# Substitutions in a nanobody against a response regulatory domain

The target is a response regulatory domain-containing protein from unclassified Betaproteobacteria.

Target sequence: MDSTQQAAPLMVFLVEDSAAVRARLAATIRAISGAELVGEAGTVGAAIDGIRSTRPSAVILDLQLEDGSGLDVLKAVHPFSPALHVAVLTNYATDQHRRACMDAGAEYFLDKSSDFPRIREIVQGWTHRPGGAALGQ

Starting nanobody, numbered sequentially along the chain: QVQLVEYGGGSVQAGGYLRLSCVASGSNVDIALAGWYRQAPGKERELVASILGNHLKLYADSVKGRFTISRDNAKNTVYLQMNSLKPEDTAVYYCAAILKARPRVEYWGQGTQVTVSS

Predicted structure:
Amino acid sequence: MDSTQQAAPLMVFLVEDSAAVRARLAATIRAISGAELVGEAGTVGAAIDGIRSTRPSAVILDLQLEDGSGLDVLKAVHPFSPALHVAVLTNYATDQHRRACMDAGAEYFLDKSSDFPRIREIVQGWTHRPGGAALGQ
Amino acid sequence: QVQLVEYGGGSVQAGGYLRLSCVASGSNVDIALAGWYRQAPGKERELVASILGNHLKLYADSVKGRFTISRDNAKNTVYLQMNSLKPEDTAVYYCAAILKARPRVEYWGQGTQVTVSS
């Protein structure tokens, strides 16, 4: 097999503490050709550890976690993975939270109530673009 | 019927402190997102501090290290502890919140005056 002609799947990690939302996101990602769900976490610590150990190409990240915030996760992992694709998902999309997330390296900031259908489109777009790993080489 | 009411405004001298409270009353008033905003005469309303859930706190640069936002979920109350007050903090302070039960509705209090004199 010539690996230069076939892209590896987009490795996606989910950070979400609601079991129902996490299941819906997982089903959405698994239905996308070229994407692979490589892990899930519902807490800040498990998310940081999981992202570091699985080295995903993309993270879908909830801002509001029971034990902390998704912004803490983003700040901990993104400086060491600048090419990481990040979409933040929240029930309460505000301008100040959007700015904080974008400054920390998020690519998208989505409202769960109105933007959930966009997740498939965003992840599909990521499977079609070069990147998802550090491209400084 | 949901209402937000601010308490704790008043006049203090520079270097002083105040604690503002914002109490949500009505049915199903669990707070998802809350914030404190202020508006000085002739200026636009600006965000001072916000809290999303129990943990994600953001502050305007002008108040970092001096103001602290917090909440008491049992009382459906959000606080702003304002330390080391400056005349520039003089404004009407407004509480705003989005409730878990009504995530598309933003509620506002009527405001409380804070005056800081030299």

Every structure and outcome here comes from a structure prediction model, and none is a measurement.

1. What does S50→N in the nanobody's CDR2 do? Predicted affinity increases sharply, and the variant becomes the running best. Serine only grazes Q96 and H97 on a target helix, and asparagine does the same. The amide is a little larger and offers more ways to form hydrogen bonds, but the contacts do not explain a gain of this size.

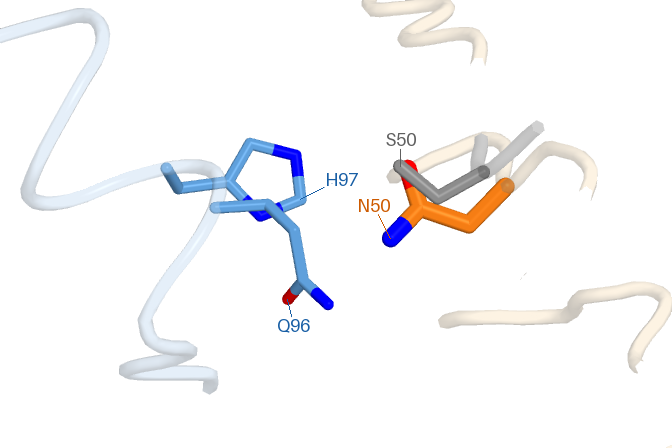
S50→N beside target Q96 and H97, with the old side chain in gray, the new one in orange and target residues in blue. Each close-up shows one of several predicted models, with close polar atoms joined by dashes; the text counts only contacts that most of the models share.

2. With N50 in place, how does L58→T in CDR2 fare? It ranks far worse, so L58 stays. Leucine rests against target Q96 and H97, whereas the threonine variant cannot be placed on the target with confidence. Threonine is shorter and more polar, and probably cannot cover this face of the helix as leucine does.

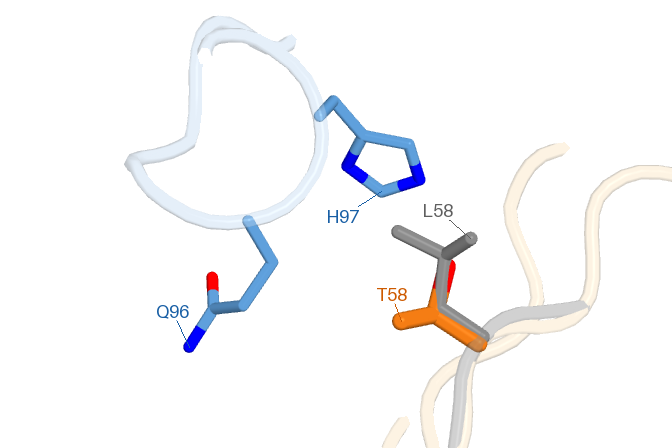
L58→T near target Q96 and H97, with the variant laid onto the earlier design's pose.

3. What follows from P103→I in CDR3? Predicted affinity is lower, and proline is kept. Proline makes only glancing contact with target Y92, while isoleucine settles against it, so closer contact does not by itself make a better design. Proline restricts the backbone, and its value may lie in holding the shape of CDR3.

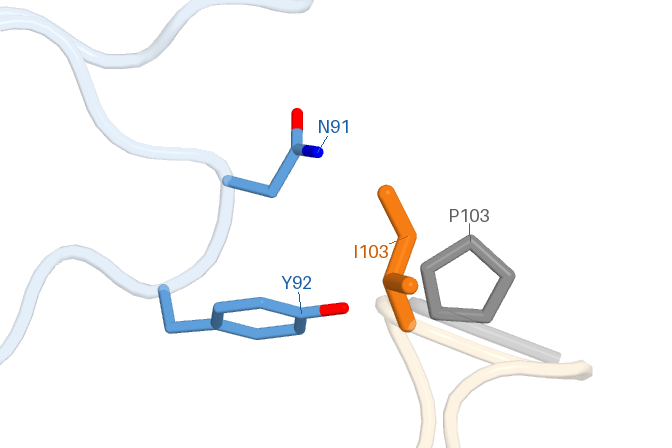
P103→I with target N91 and Y92.

4. How does the design respond to L56→S in CDR2? It comes out far behind in the prediction, and the substitution is dropped. Leucine lies among target L63, S69, L71 and H97, where two target leucines offer a natural match for a hydrophobic side chain. With serine, no reliable binding arrangement emerges. A small hydroxyl-bearing side chain would probably leave that patch uncovered.

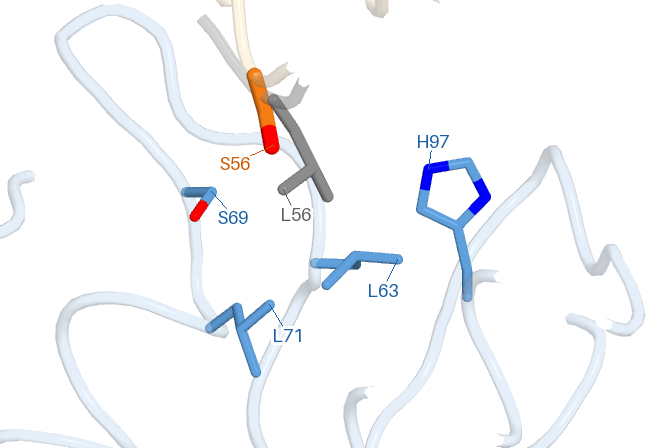
L56→S among target L63, S69, L71 and H97, with the variant superimposed on the earlier design's pose.

5. What is the effect of I98→R in CDR3? The variant ranks better, and R98 joins N50 in the running best. Both isoleucine and arginine lie against target Y92, but now the nanobody's L33 and P103 close in on that tyrosine too. Arginine's long chain and flat, positively charged tip suit an aromatic ring, and the gain may reflect both that pairing and a snugger fit of its neighbors.

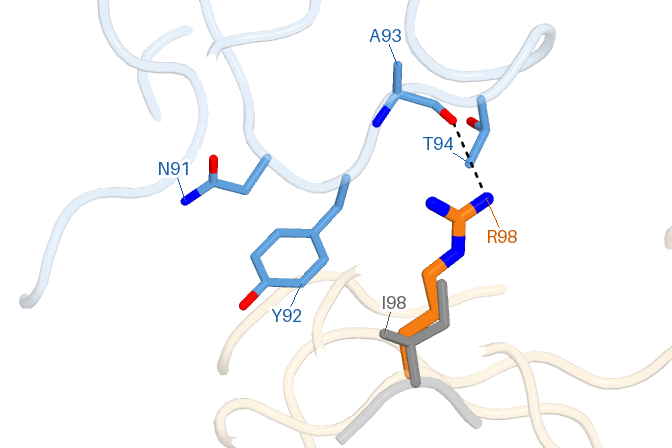
I98→R beside target N91, Y92, A93 and T94.

6. Where does G53→W in CDR2 leave the design? Predicted affinity decreases steeply, so glycine remains. G53 just brushes target Q64, and with tryptophan there the model finds no convincing placement for the nanobody. There may be no room for so large a ring, or the loop may need a backbone shape that glycine adopts most easily.

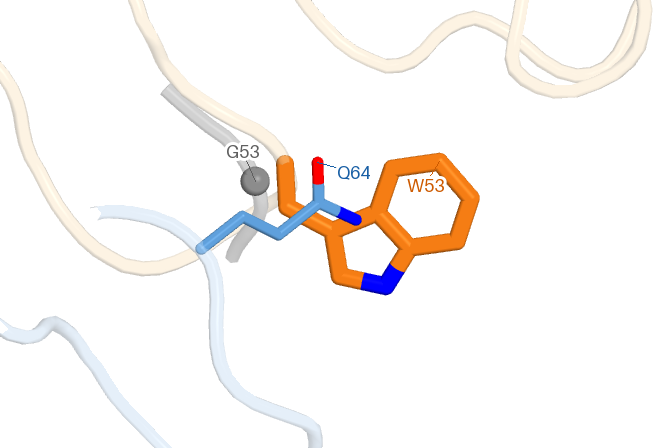
G53→W next to target Q64.

7. What happens when R98→E reverses the charge at this CDR3 position? The variant ranks worse, and arginine stays. Glutamate still meets target Y92, but the nanobody's P103 loses its contact with that ring. Elsewhere, nanobody R104 gains a salt bridge to target D111 and a hydrogen bond to target S113. These additions do not make up the difference, perhaps because a carboxylate is a poorer partner for the face of an aromatic ring.

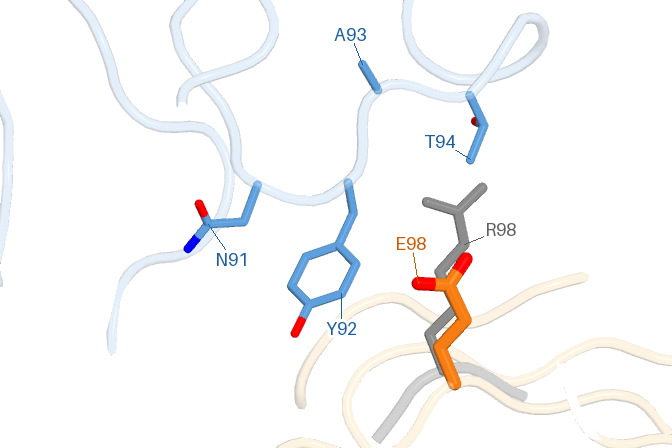
R98→E with target N91, Y92, A93 and T94.

8. How does L56→N in CDR2 compare with the running best? Its predicted affinity is much lower, and leucine is retained. The contacts with target L63, S69, L71 and H97 give way to a complex too uncertain to interpret. Asparagine is close to leucine in size but polar, so together with the serine variant it suggests that this site needs hydrophobic character as well as bulk.

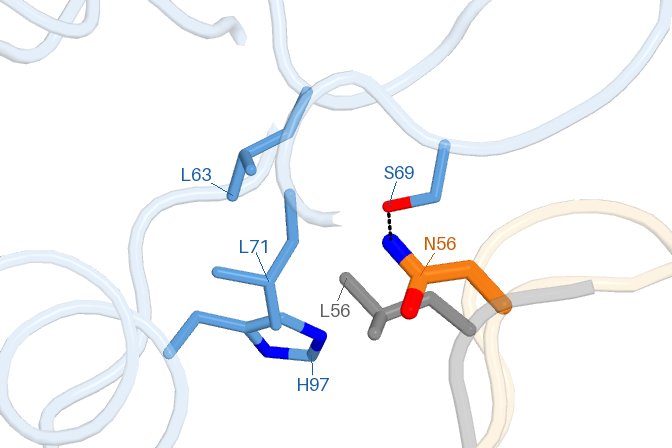
L56→N among target L63, S69, L71 and H97.

9. What comes of A32→Y in CDR1? The variant ranks far worse and is set aside. Alanine's methyl group sits against target Y92, while the tyrosine variant has no dependable docked position. Two aromatic rings can stack when there is space, but several nanobody side chains already surround the target's tyrosine, and another ring probably crowds them.

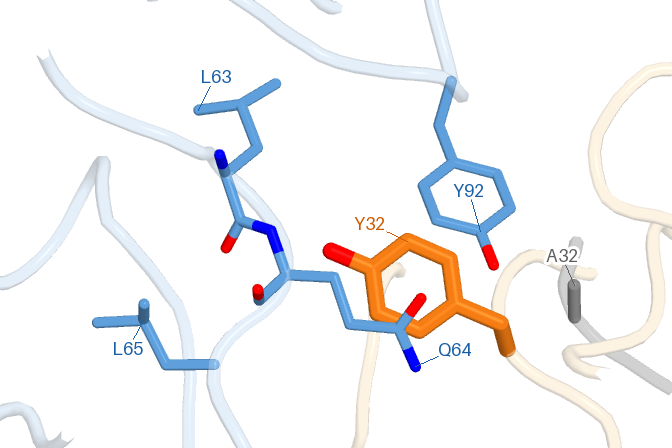
A32→Y near target L63, Q64, L65 and Y92.

10. And what of L33→F, one step along CDR1? Predicted affinity decreases greatly, leaving the running best as it is. L33 is among the side chains touching target Y92, and with phenylalanine the model cannot settle on how the proteins meet. Both residues are hydrophobic, so shape is the likelier cause: a broad, rigid ring may not fit where leucine does.

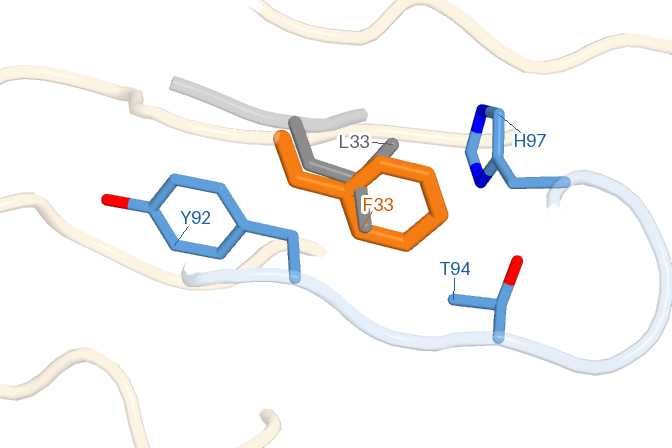
L33→F with target Y92, T94 and H97.

11. How does R98→M in CDR3 turn out? It comes out behind in the prediction, so R98 is kept. Methionine only skims target Y92, where arginine makes fuller contact, and nanobody L33 loses its hold on the ring as well. Nanobody R104 gains a hydrogen bond to target S113 without offsetting the loss. A long, flexible side chain seems insufficient here, which points to a role for arginine's flat, charged end.

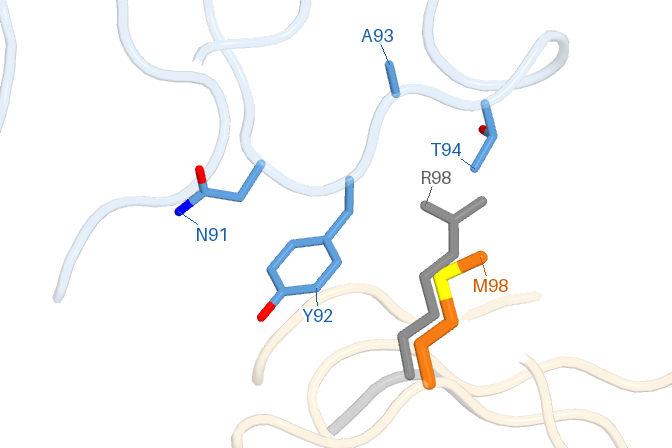
R98→M beside target N91, Y92, A93 and T94.

12. What does the model make of L52→S in CDR2? Predicted affinity is far lower, and leucine stays. L52 spans target L63, Q64 and Y92, linking two target loops. The serine variant docks differently, with S52 against target P79 instead. That contact belongs to another arrangement altogether, and the shift suggests that leucine's nonpolar bulk helps hold the nanobody at its original site.

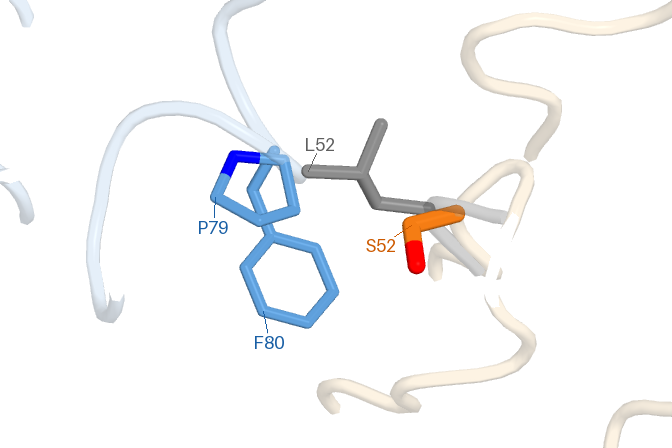
L52→S near target P79 and F80, with the earlier nanobody laid onto the new pose.

13. What difference does L99→D in CDR3 make? Predicted affinity increases, and D99 is carried forward with N50 and R98. Leucine and aspartate each have only marginal contact with target Y92, so the contacts offer no explanation. A charged side chain might be better suited to a position near solvent, or it might help steady the loop, but both ideas are conjecture.

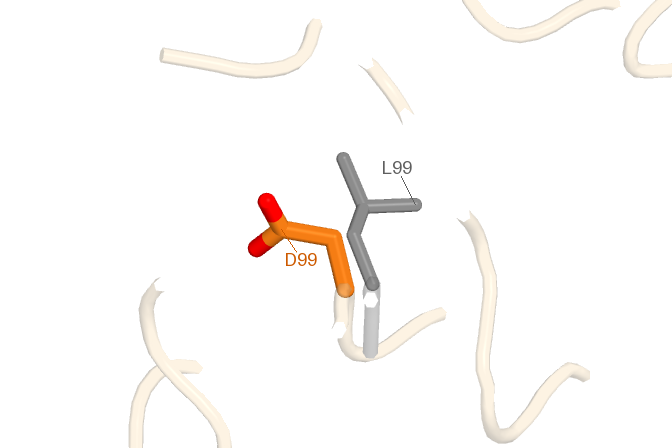
L99→D, with no target residue close enough to be drawn.

14. With D99 next door, how does R98→T fare? It ranks worse, and arginine is retained. Threonine still lies against target Y92, so the loss is not simply a missing contact. Isoleucine, glutamate, methionine and threonine have each trailed arginine, consistent with this position preferring a long side chain that can bring a positive charge to the aromatic ring.

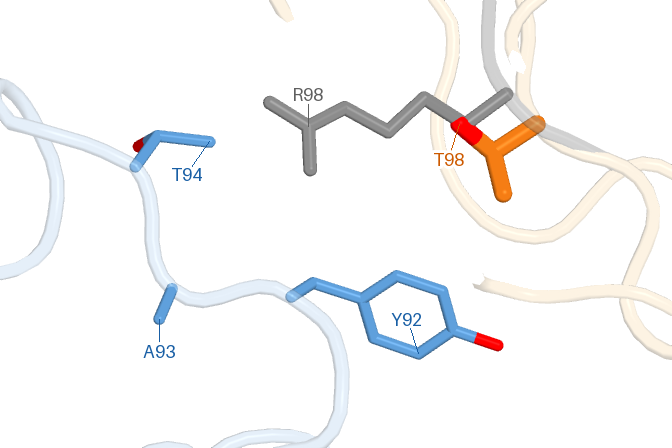
R98→T with target Y92, A93 and T94.

15. What does A32→P do in CDR1? Predicted affinity is essentially unchanged, and the running best keeps alanine. Proline touches target Y92 as alanine does, and nanobody R98 gains a hydrogen bond to the backbone of target A93, with no clear net benefit. Set beside the tyrosine variant, this suggests that position 32 accepts compact side chains but has little room beyond that.

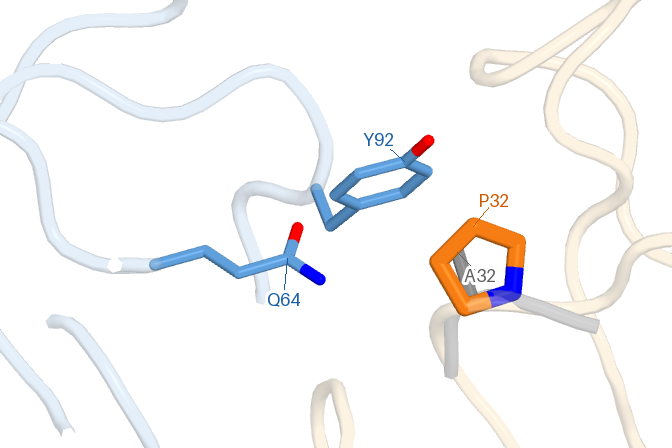
A32→P beside target Q64 and Y92.

16. How does H55→A in CDR2 affect the design? The variant comes out behind in the prediction and is not adopted. Histidine lies along D67 and G68 in a target loop, whereas alanine makes no consistent contact with the target. The imidazole ring probably supplies the reach and flat surface to cover this stretch, which a methyl group cannot do.

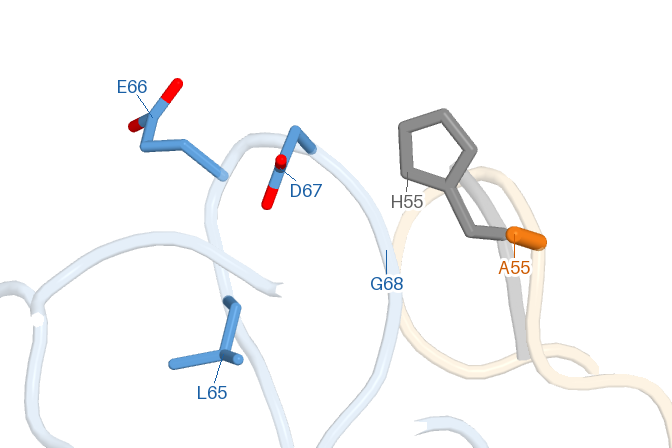
H55→A alongside target L65, E66, D67 and G68.

17. What results from L52→I, an exchange of isomers in CDR2? The variant ranks far worse, so leucine remains. Isoleucine keeps the contacts with target Q64 and Y92 but trades target L63 for H97, and nanobody R98 no longer rests on Y92. Isoleucine branches closer to the backbone, which may pull it away from the target's leucine and disturb the group around the tyrosine. Hydrophobicity alone appears not to be enough at this position.

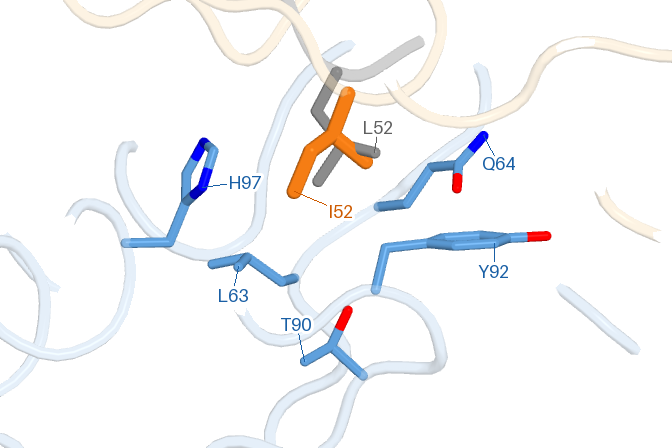
L52→I among target L63, Q64, T90, Y92 and H97.

18. How does L58→F in CDR2 compare? Predicted affinity is lower, and leucine is kept. In the running best, L58 meets target Q96, H97 and A100. Phenylalanine meets the same residues, and nanobody L52 adds a contact with target H97, so the contacts alone do not account for the decline. The penalty is milder than with threonine, suggesting that this helix prefers a sizeable hydrophobic partner and fits leucine's shape better than a ring.

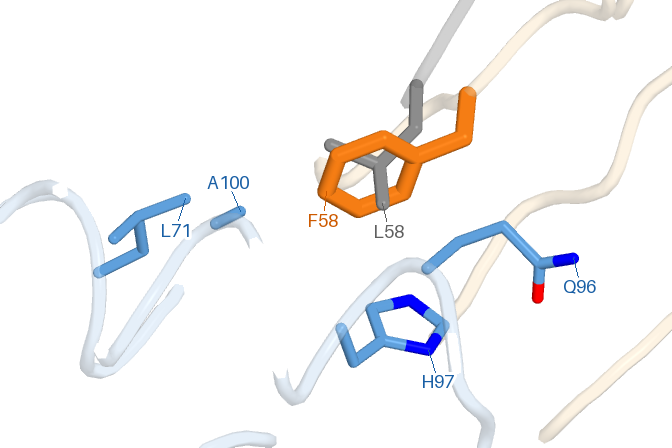
L58→F with target L71, Q96, H97 and A100.

The best design overall carries S50→N + I98→R + L99→D. It ranks far better than the starting nanobody, and its interface is predicted with confidence.

Final sequence: QVQLVEYGGGSVQAGGYLRLSCVASGSNVDIALAGWYRQAPGKERELVANILGNHLKLYADSVKGRFTISRDNAKNTVYLQMNSLKPEDTAVYYCAARDKARPRVEYWGQGTQVTVSS

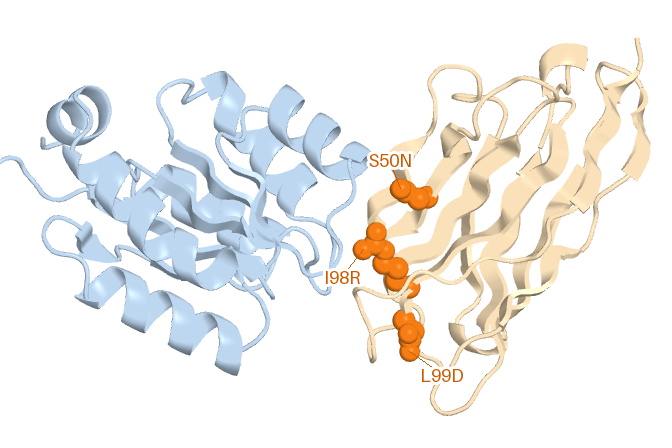
The whole final complex, with the target in pale blue, the nanobody in pale orange and the side chains from S50→N + I98→R + L99→D as orange spheres.

The predictions favor a binder that covers two neighboring parts of this target. The first is the surface running from target L63 and L71 to the helix bearing Q96, H97 and A100, which the nanobody meets through L52, L56 and L58 in CDR2. Leucine is preferred over every alternative tried at these positions. Nanobody H55 extends the interface to target D67 and G68, where its ring does better than a methyl group, and framework L47 touches target Q96, although no variant tests its importance.

The second is target Y92, surrounded by nanobody A32, L33, L52, R98 and P103. Here the predictions favor a compact residue at 32, leucine over phenylalanine at 33, arginine at 98 and proline over isoleucine at 103. At the fringe of the interface, they also prefer asparagine at nanobody position 50 and aspartate at 99, for reasons the contacts do not reveal.

In the nanobody, the predictions disfavor polar replacements for the CDR2 leucines at 52, 56 and 58, altered branching at 52, large aromatic rings at 32, 33, 53 or 58, and neutral or acidic replacements for R98. Several variants add contacts and still rank worse, so a new contact is best weighed against what it does to the fit of the leucines and the enclosure of target Y92.